Fitting a minibinder to a leafhopper globin

A lone tyrosine sits among the many lysines and arginines of a mostly helical site on our target, a globin domain-containing protein from Cicadellidae, the leafhoppers. Its partner here is a 92-residue minibinder.

Target sequence: MIEITEKDKELARAVWTEVEKDYRGTGILLFTELFTTYPDYVKYFERMKSNPDQDIFESTRFKKHMVSALFPSIAMMLKNLDHPSELSSQLHEIAVKHKKRGLRRPNFEVLQEVIMTTLKKAFGEAFTADTETAWNKILTVAFDGISTTIEKTEL

Starting binder: MDDEWAVNLIFYSAEQRDLQNLAKLLYADTDEAMDDVDESTPQGRRLRRLYDRVDRALDDAFAELKRTGDVRREYRRARRYYDEFMRELRRR

Structure prediction before any mutation:
């Protein structure tokens, strides 16, 4: 059982306060890291391209989706660390949507790796060992919750 | 960047929170339904037009948020357009 302490919440939320100043910039860093490290992951966003040859970062639909869905969802997860029943409902909703797209536990493990790498690059020395531990704990709880929900609905 | 609202989703009021919730409804919750719409049909073209109108209304609302911080009228218009879009979408 992973224990998320009040210090963990404080450290993670402090990082997020900075991310909130520029969701678009952080989003570009995140998805650049994802698609550079895991090029096949573009396939999960092909529906957002106007045509197969469009650069995904030129898609206004993609940019609006990442700013309106991904980062606000992470913000809500951080808030809901204090509200366990709301967190459970949120993770269930995410699980249902992603199961439809064929996403499973390994995909969320990739996303966690990429989020951690992105935050470390963006914040440098400010992303301390304690902050890294806090984020890794929070993401592990969240993505295990999502993955477990998907796996249970397959039974 | 053409969609400047994309970087400044910051909540300061109930109206600002409502505007972000509407953006989530359009760009995250209902956007995938447009993938199933055949835009070569009259209804599909109407759905695209209705969706794009909500999209433009949200762009205007977020620009106004950045400029003045008061988006009450802009939110009501965007919400009305979203409701019309959803009504048409449900007829599928």
């Amino acid at each position: 059982m992973i224990e998320i302490t009040e210090k963990d919440k404080e450290l993670a939320r402090a990082v997020w306060t900075e991310v909130e100043k520029d969701y678009r910039g952080t989003g570009i860093l995140l998805f650049t890291e994802l698609f550079t490290t895991y090029p096949d992951y573009v396939k999960y966003f092909e529906r957002m391209k106007s045509n197969p040859d469009q650069d995904i970062f030129e898609s206004t639909r993609f940019k609006k989706h990442m700013v309106s869905a991904l980062f606000p969802s992470i913000a809500m997860m951080l808030k809901n660390l204090d509200h366990p029943s709301e967190l459970s409902s949120q993770l269930h909703e995410i699980a249902v949507k992603h199961k439809k797209r064929g996403l499973r536990r390994p995909n969320f493990e990739v996303l966690q790796e990429v989020i951690m790498t992105t935050l470390k690059k963006a914040f440098g020395e400010a992303f301390t060992a304690d902050t890294e531990t806090a984020w890794n704990k929070i993401l592990t709880v969240a993505f295990d919750g999502i993955s477990t929900t998907i796996e249970k609905t397959e039974l | 960047m053409d969609d400047e609202w994309a970087v400044n989703l910051i909540f300061y009021s109930a109206e600002q929170r409502d505007l972000q919730n509407l953006a989530k409804l359009l760009y995250a919750d209902t956007d995938e339904a447009m993938d199933d719409v055949d835009e070569s049909t009259p209804q599909g073209r109407r759905l695209r037009r209705l969706y794009d109108r909500v999209d433009r209304a949200l762009d205007d609302a977020f620009a106004e948020l950045k400029r003045t911080g008061d988006v009450r009228r802009e939110y009501r218009r965007a919400r009305r357009y979203y409701d019309e879009f959803m009504r048409e979408l449900r007829r599928r």

All structures and outcomes here are computed, and nothing is measured in the lab. Each variant edits the binder and is compared with the parent, the best design so far. At the start, the binder's first helix sets Y27 and A28 against target residues K64, H65, S68 and A69, while acidic side chains from its first two helices pair with target R47, R61, K64, K97 and R101.

Problem: Is E to Q at position 84 expected to increase affinity for the target?

Solution: No change is expected, and the parent stays. The edit removes a charge from the binder's third helix, where neither side chain keeps up any contact with the target.

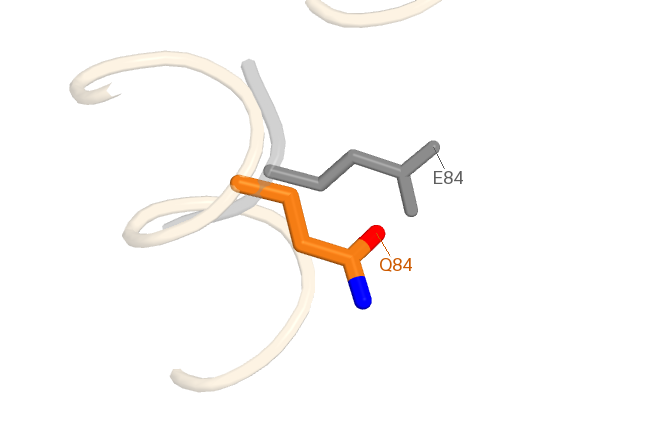
E to Q at position 84, with no target residue near enough to draw; close-ups show old side chains in gray, new ones in orange and target residues in blue. Here and below, any dashes link polar atoms that lie close in one sampled model; the text follows the consensus of the predictions, so the two can differ.

Problem: Do I to S at position 10 and N to H at position 21 make a better, worse or equivalent binder?

Solution: A better one, by prediction, and it becomes the parent. In the binder's opening loop, S10 grazes target K21, where the isoleucine had no lasting contact. Position 21, in the first helix, has none before or after. Elsewhere, binder D3 and A6 engage target R24 and binder W5 meets target V67, although binder E32 loses its salt bridge to target R47. The loop may be settling better, but neither edit can be credited alone.

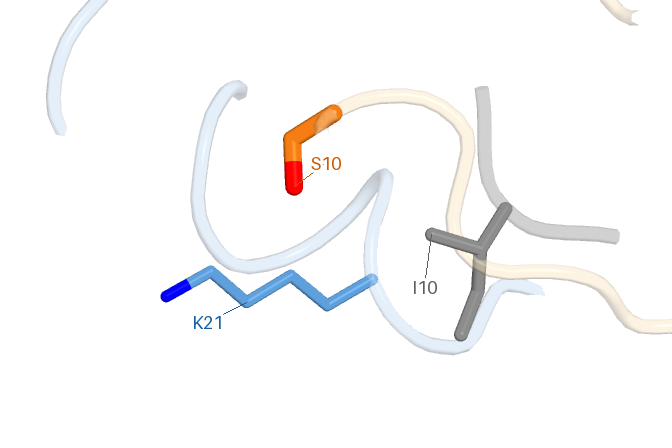
I to S at position 10 beside target K21, with the old binder overlaid on the new pose.

Problem: Which way does binding move with N to I at position 8?

Solution: Downward, in the model, so the parent stays. Binder N8 rests against target K21, whereas isoleucine finds no regular partner. Nearby, binder D3 and A6 let go of target R24, and binder W5 leaves target K64. A branched, oily side chain seems to unsettle this loop.

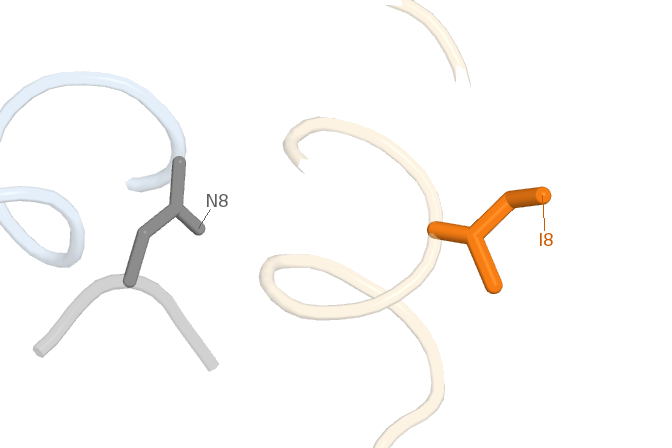
N to I at position 8, with the old binder overlaid on the new pose and no target residue in range.

Problem: Would E to D at position 32 give a stronger or a weaker candidate?

Solution: Stronger, the prediction says, and this is the new parent. The shorter acid in the first helix keeps the salt bridge to target R101 while giving up glutamate's packing against target R47 and R101. Its neighbor D31 gains a backbone hydrogen bond with target R61 and a salt bridge to R101. Trimming one carbon may let both acids fit among the arginines.

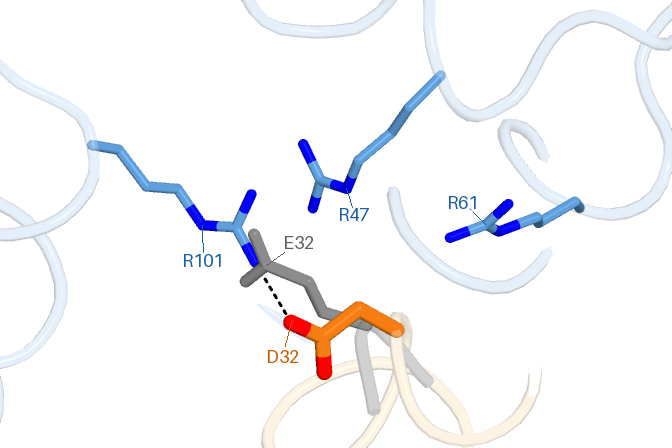
E to D at position 32 among target R47, R61 and R101.

Problem: With K to M at position 24, does the binder hold the target more tightly?

Solution: Seemingly not; its predicted grip loosens, and the parent stays. From the first helix, the lysine brushes target S68, P72 and S73, and methionine brushes only S68 and P72. Such faint contacts do little to explain the drop.

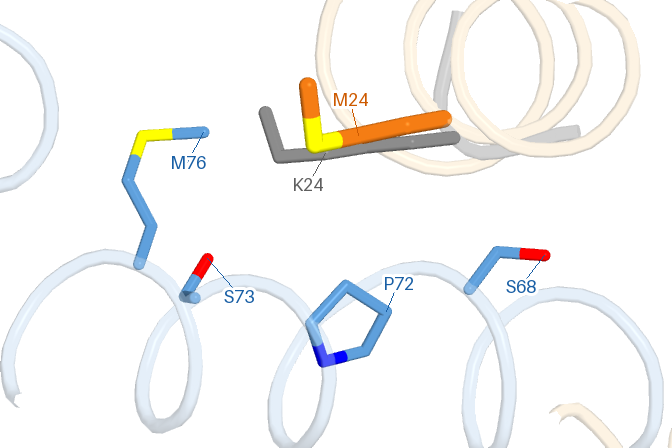
K to M at position 24 near target S68, P72, S73 and M76.

Problem: If D to E at position 29 is the only difference from the parent, does binding remain the same?

Solution: No, it is predicted to fall sharply, and the edit is dropped. Binder D29 forms a salt bridge with target K97, which the longer glutamate only skims. Binder D31 also loses its links to target R47, R61 and R101. The charge is unchanged, so the likely trouble is reach.

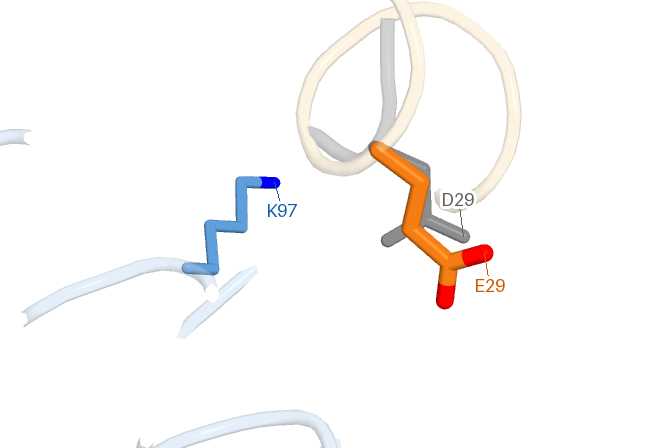
D to E at position 29 beside target K97.

Problem: Are S to D at position 13 and K to M at position 24 expected to raise affinity?

Solution: No, a large decrease is expected, and the parent stays. Loop position 13 has no persistent target contact either way, and M24 just grazes target S68. The binder moves, and its D31 loses target R101. The methionine alone costs less, so the aspartate seems to add harm, though no direct contact shows how.

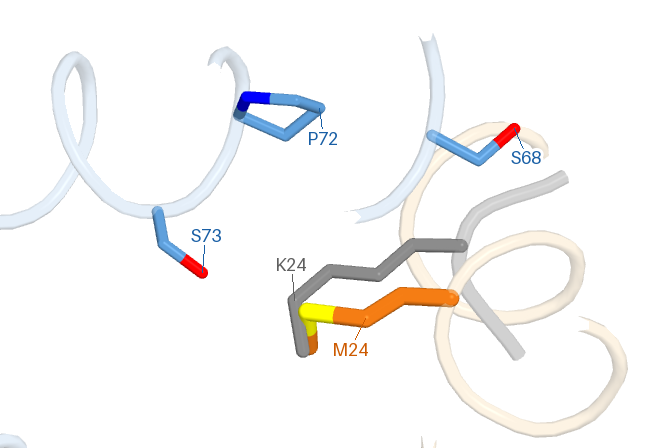
K to M at position 24 near target S68, P72 and S73.

Problem: Is the binder better, worse or equivalent with D to E at position 55?

Solution: It is predicted to be far worse, and we keep the parent. D55, in the binder's second helix, forms a salt bridge with target K64. With glutamate, the model cannot place the binder reliably, so there are no new contacts to read. This pairing may need the shorter acid.

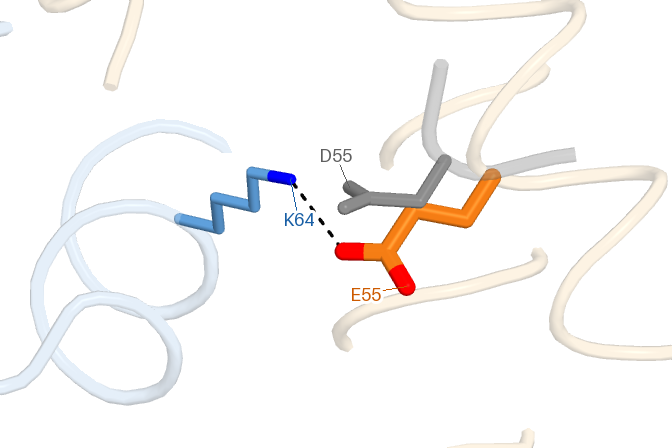
D to E at position 55 beside target K64.

Problem: In which direction does K to E at position 24 take binding?

Solution: Steeply downward, as computed, so the parent stays. The lysine's light touch on target S68, P72 and S73 gives way to a complex with no dependable arrangement. The target is rich in positive charge, but this patch is uncharged, and an acid may go uncompensated there.

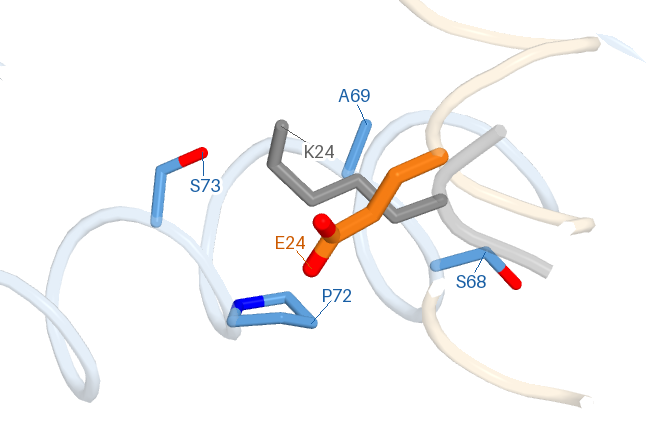
K to E at position 24 near target S68, A69, P72 and S73.

Problem: Do W to D at position 5 and Y to T at position 27 make a stronger or a weaker candidate?

Solution: A much weaker one, by prediction, and both edits are discarded. In the parent, loop residue W5 leans on target E18, while Y27 lies against target K64 and S68 and has a backbone hydrogen bond with target H65. The variant has no trustworthy placement. Losing two aromatic rings probably removes useful packing, but we cannot divide the blame.

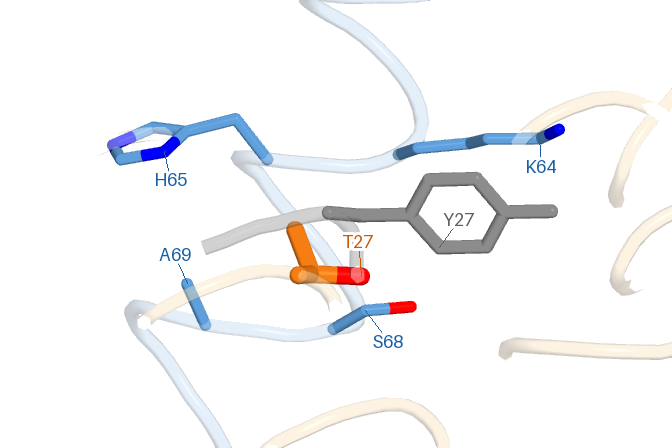
Y to T at position 27 near target K64, H65, S68 and A69.

Problem: Does the grip tighten with A to Y at position 23 and D to E at position 32?

Solution: Seemingly not; the modelled grip loosens greatly, and the parent stays. In the first helix, the alanine grazes target S68, whereas the tyrosine lies against target K64. Position 32 switches its salt bridge from target R101 to K97. As the binder moves, its Y27 leaves target S68 and its D31 loses links to target R61 and R101. Either larger side chain could be displacing the helix.

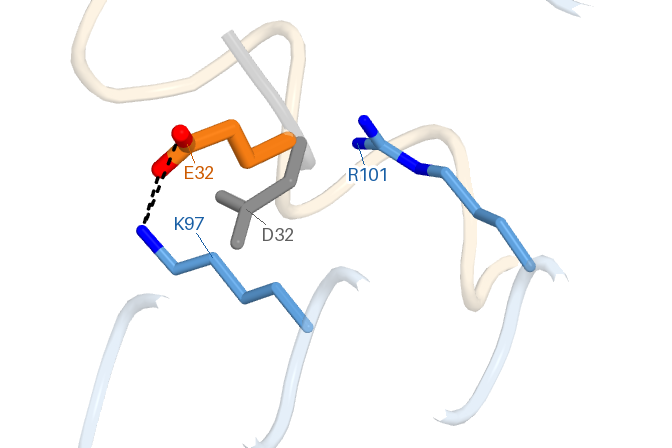
D to E at position 32 near target K97 and R101, with the old binder overlaid on the new pose.

Problem: Does binding stay the same if the only edit is D to E at position 31?

Solution: No, a large decrease is predicted, and the edit is dropped. Binder D31 bridges to target R47 and R101 and has a backbone hydrogen bond with target R61. Glutamate manages only a salt bridge to R61, and the binder sits differently. The arginine cluster appears to suit a short acid.

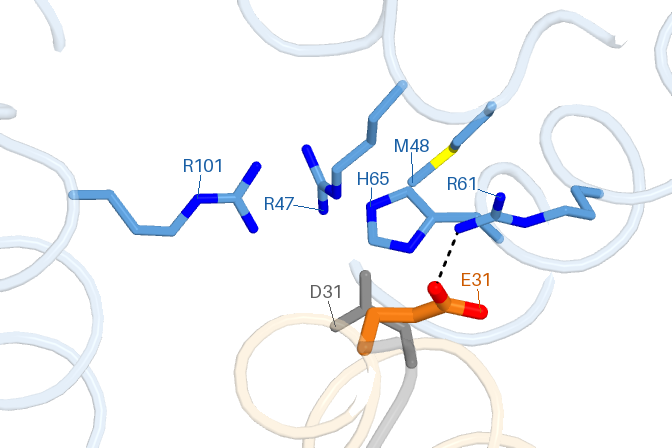
D to E at position 31 among target R47, M48, R61, H65 and R101.

Problem: Should we expect higher affinity from D to Q at position 31 and D to S at position 55?

Solution: No, we should expect much lower affinity, and the parent stays. These neutral side chains remove the charges that pair with target R47 and R101 at one position and target K64 at the other. The model finds no convincing fit, plausibly for want of those salt bridges, though the edits are not tested separately.

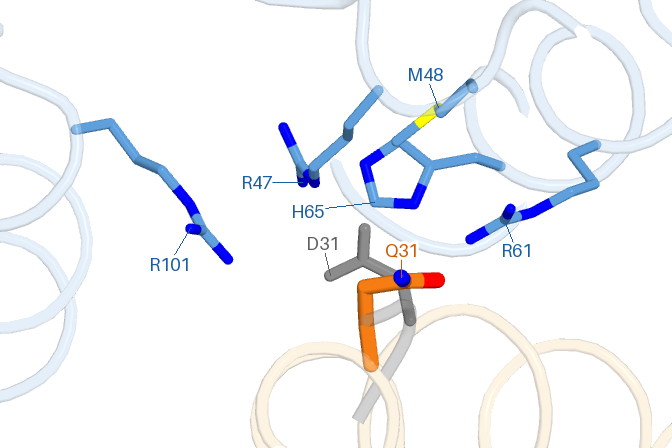
D to Q at position 31 among target R47, M48, R61, H65 and R101.

Problem: Better, worse or equivalent: how do D to G at position 31 and D to Q at position 59 fare?

Solution: Far worse, in the prediction, so neither is kept. Glycine offers the target's arginines no side chain and tends to loosen a helix. Glutamine cannot reproduce the salt bridge from D59, in the second helix, to target K64. The binder's placement is again uncertain, and either loss could be responsible.

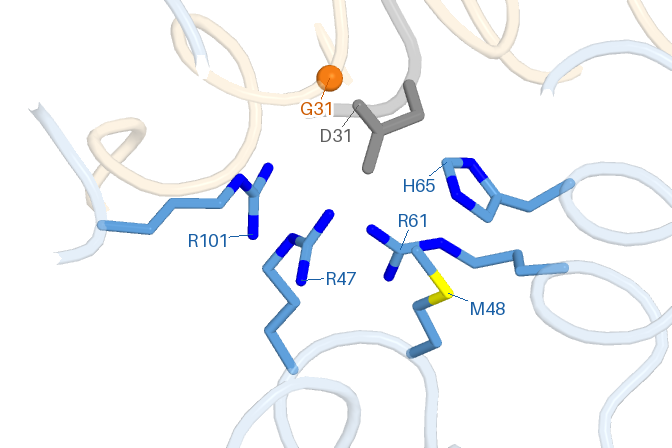
D to G at position 31 among target R47, M48, R61, H65 and R101.

Problem: Where does Y to F at position 27 send binding?

Solution: Upward, by computation, and the variant becomes the parent. Without its hydroxyl, the ring still rests on target K64 and S68, but the backbone hydrogen bond with target H65 goes. The binder repositions: its W5 meets target T60, its L9 makes a backbone-to-backbone hydrogen bond with target E20, and its R17 forms a salt bridge with that same glutamate. These gains seem to outweigh binder D31 losing target R101.

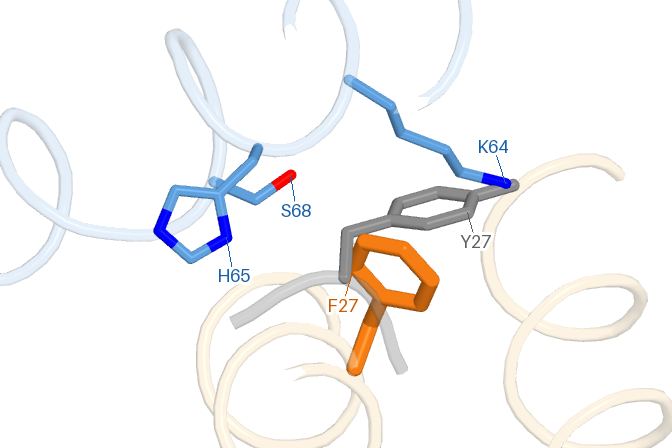
Y to F at position 27 near target K64, H65 and S68.

Problem: Is the candidate stronger or weaker with D to Y at position 18 and H to M at position 21?

Solution: It is predicted to be much weaker, and the parent stays. Both positions lie in the first helix. Binder D18 trades its salt bridge to target K79 for plain packing. Binder H21, which now touches target Y23 and P72 and hydrogen bonds to that tyrosine, becomes a methionine lying on target P72, A75 and M76. Oily contact apparently cannot repay the combined polar losses.

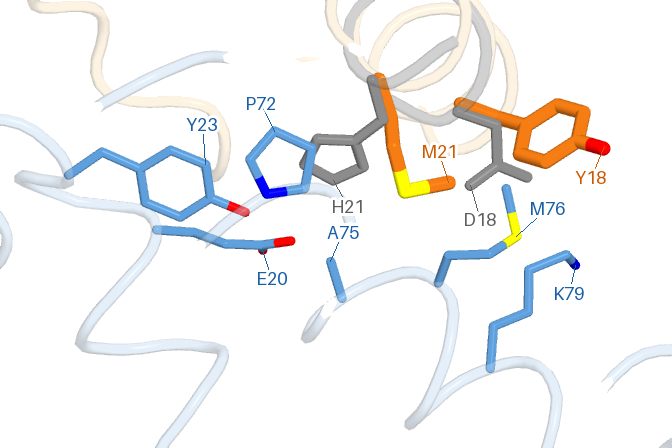
H to M at position 21 and D to Y at position 18 near target Y23, P72, A75, M76 and K79.

Problem: Does D to I at position 18 give a tighter hold?

Solution: Seemingly not; the predicted hold loosens, and the edit is dropped. Isoleucine leans on target K79 but cannot pair with its charge. Binder D3 gains a salt bridge to target R24, apparently without making up the difference. This single edit suggests that the acid at position 18 matters in its own right.

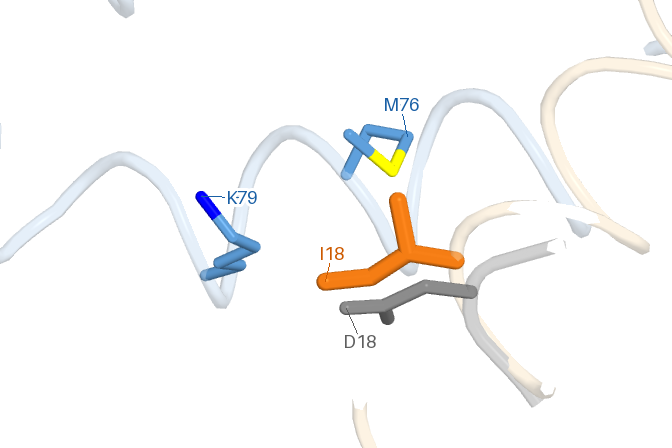
D to I at position 18 beside target M76 and K79.

Problem: If K to M at position 24 is the only change to the current parent, is binding unchanged?

Solution: No, it is predicted to increase, and the edit is kept. The lysine now sits against target S68 and P72, and methionine extends that contact to target Y23 and V67. Binder D31 also settles against target H65, and binder D32 against target R101. The same edit fares worse in the parent with Y27, so the repositioning that comes with F27 probably brings this hydrophobic patch within reach.

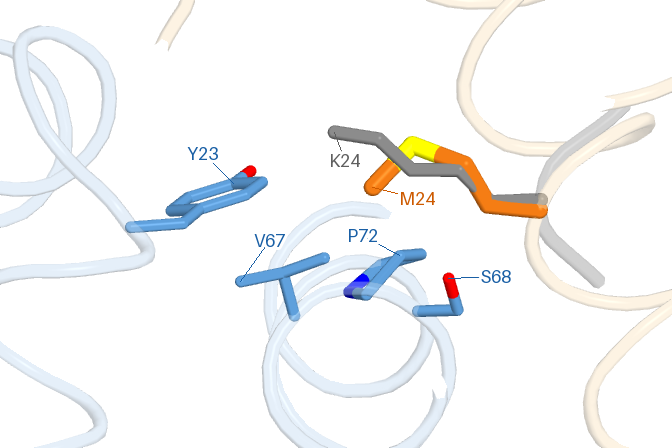
K to M at position 24 among target Y23, V67, S68 and P72.

This last variant is the best overall, predicted to bind far better than the start and with a confidently modelled interface. It carries I to S at position 10, N to H at position 21, K to M at position 24, Y to F at position 27 and E to D at position 32.

Final binder: MDDEWAVNLSFYSAEQRDLQHLAMLLFADTDDAMDDVDESTPQGRRLRRLYDRVDRALDDAFAELKRTGDVRREYRRARRYYDEFMRELRRR

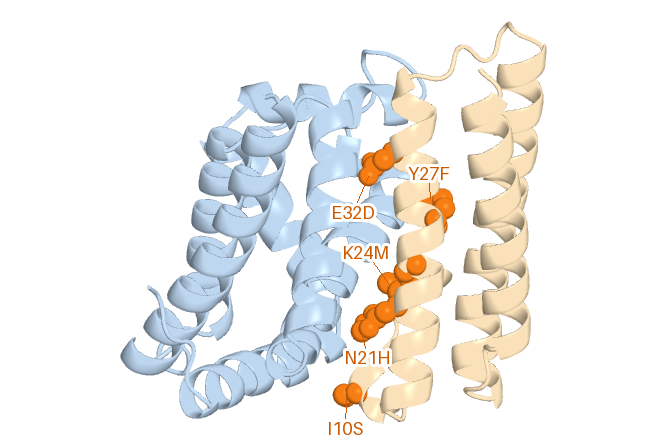
The final complex, with the target in pale blue, the binder in pale orange and side chains that differ from the start as orange spheres.

The predictions favor short acids facing this target's positive charges: binder D29 at target K97, D31 and D32 among target R47, R61 and R101, and D55 at target K64. Binder D18 is best left paired with target K79, and binder D59 adds support at K64, though it is never edited alone.

On the uncharged surface, they favor phenylalanine at binder position 27, against target K64, and, once that is in place, methionine at 24, against target Y23, V67, S68 and P72. Beside it, binder H21 hydrogen bonds to the target's tyrosine, while W5, N8 and L9 hold the opening loop against the target.

The predictions argue against a hydrophobic residue at binder position 18, isoleucine at 8, glutamate at 24, and lengthening aspartate to glutamate at 29, 31, 32 or 55. This target appears to want negative charge delivered at just the right distance.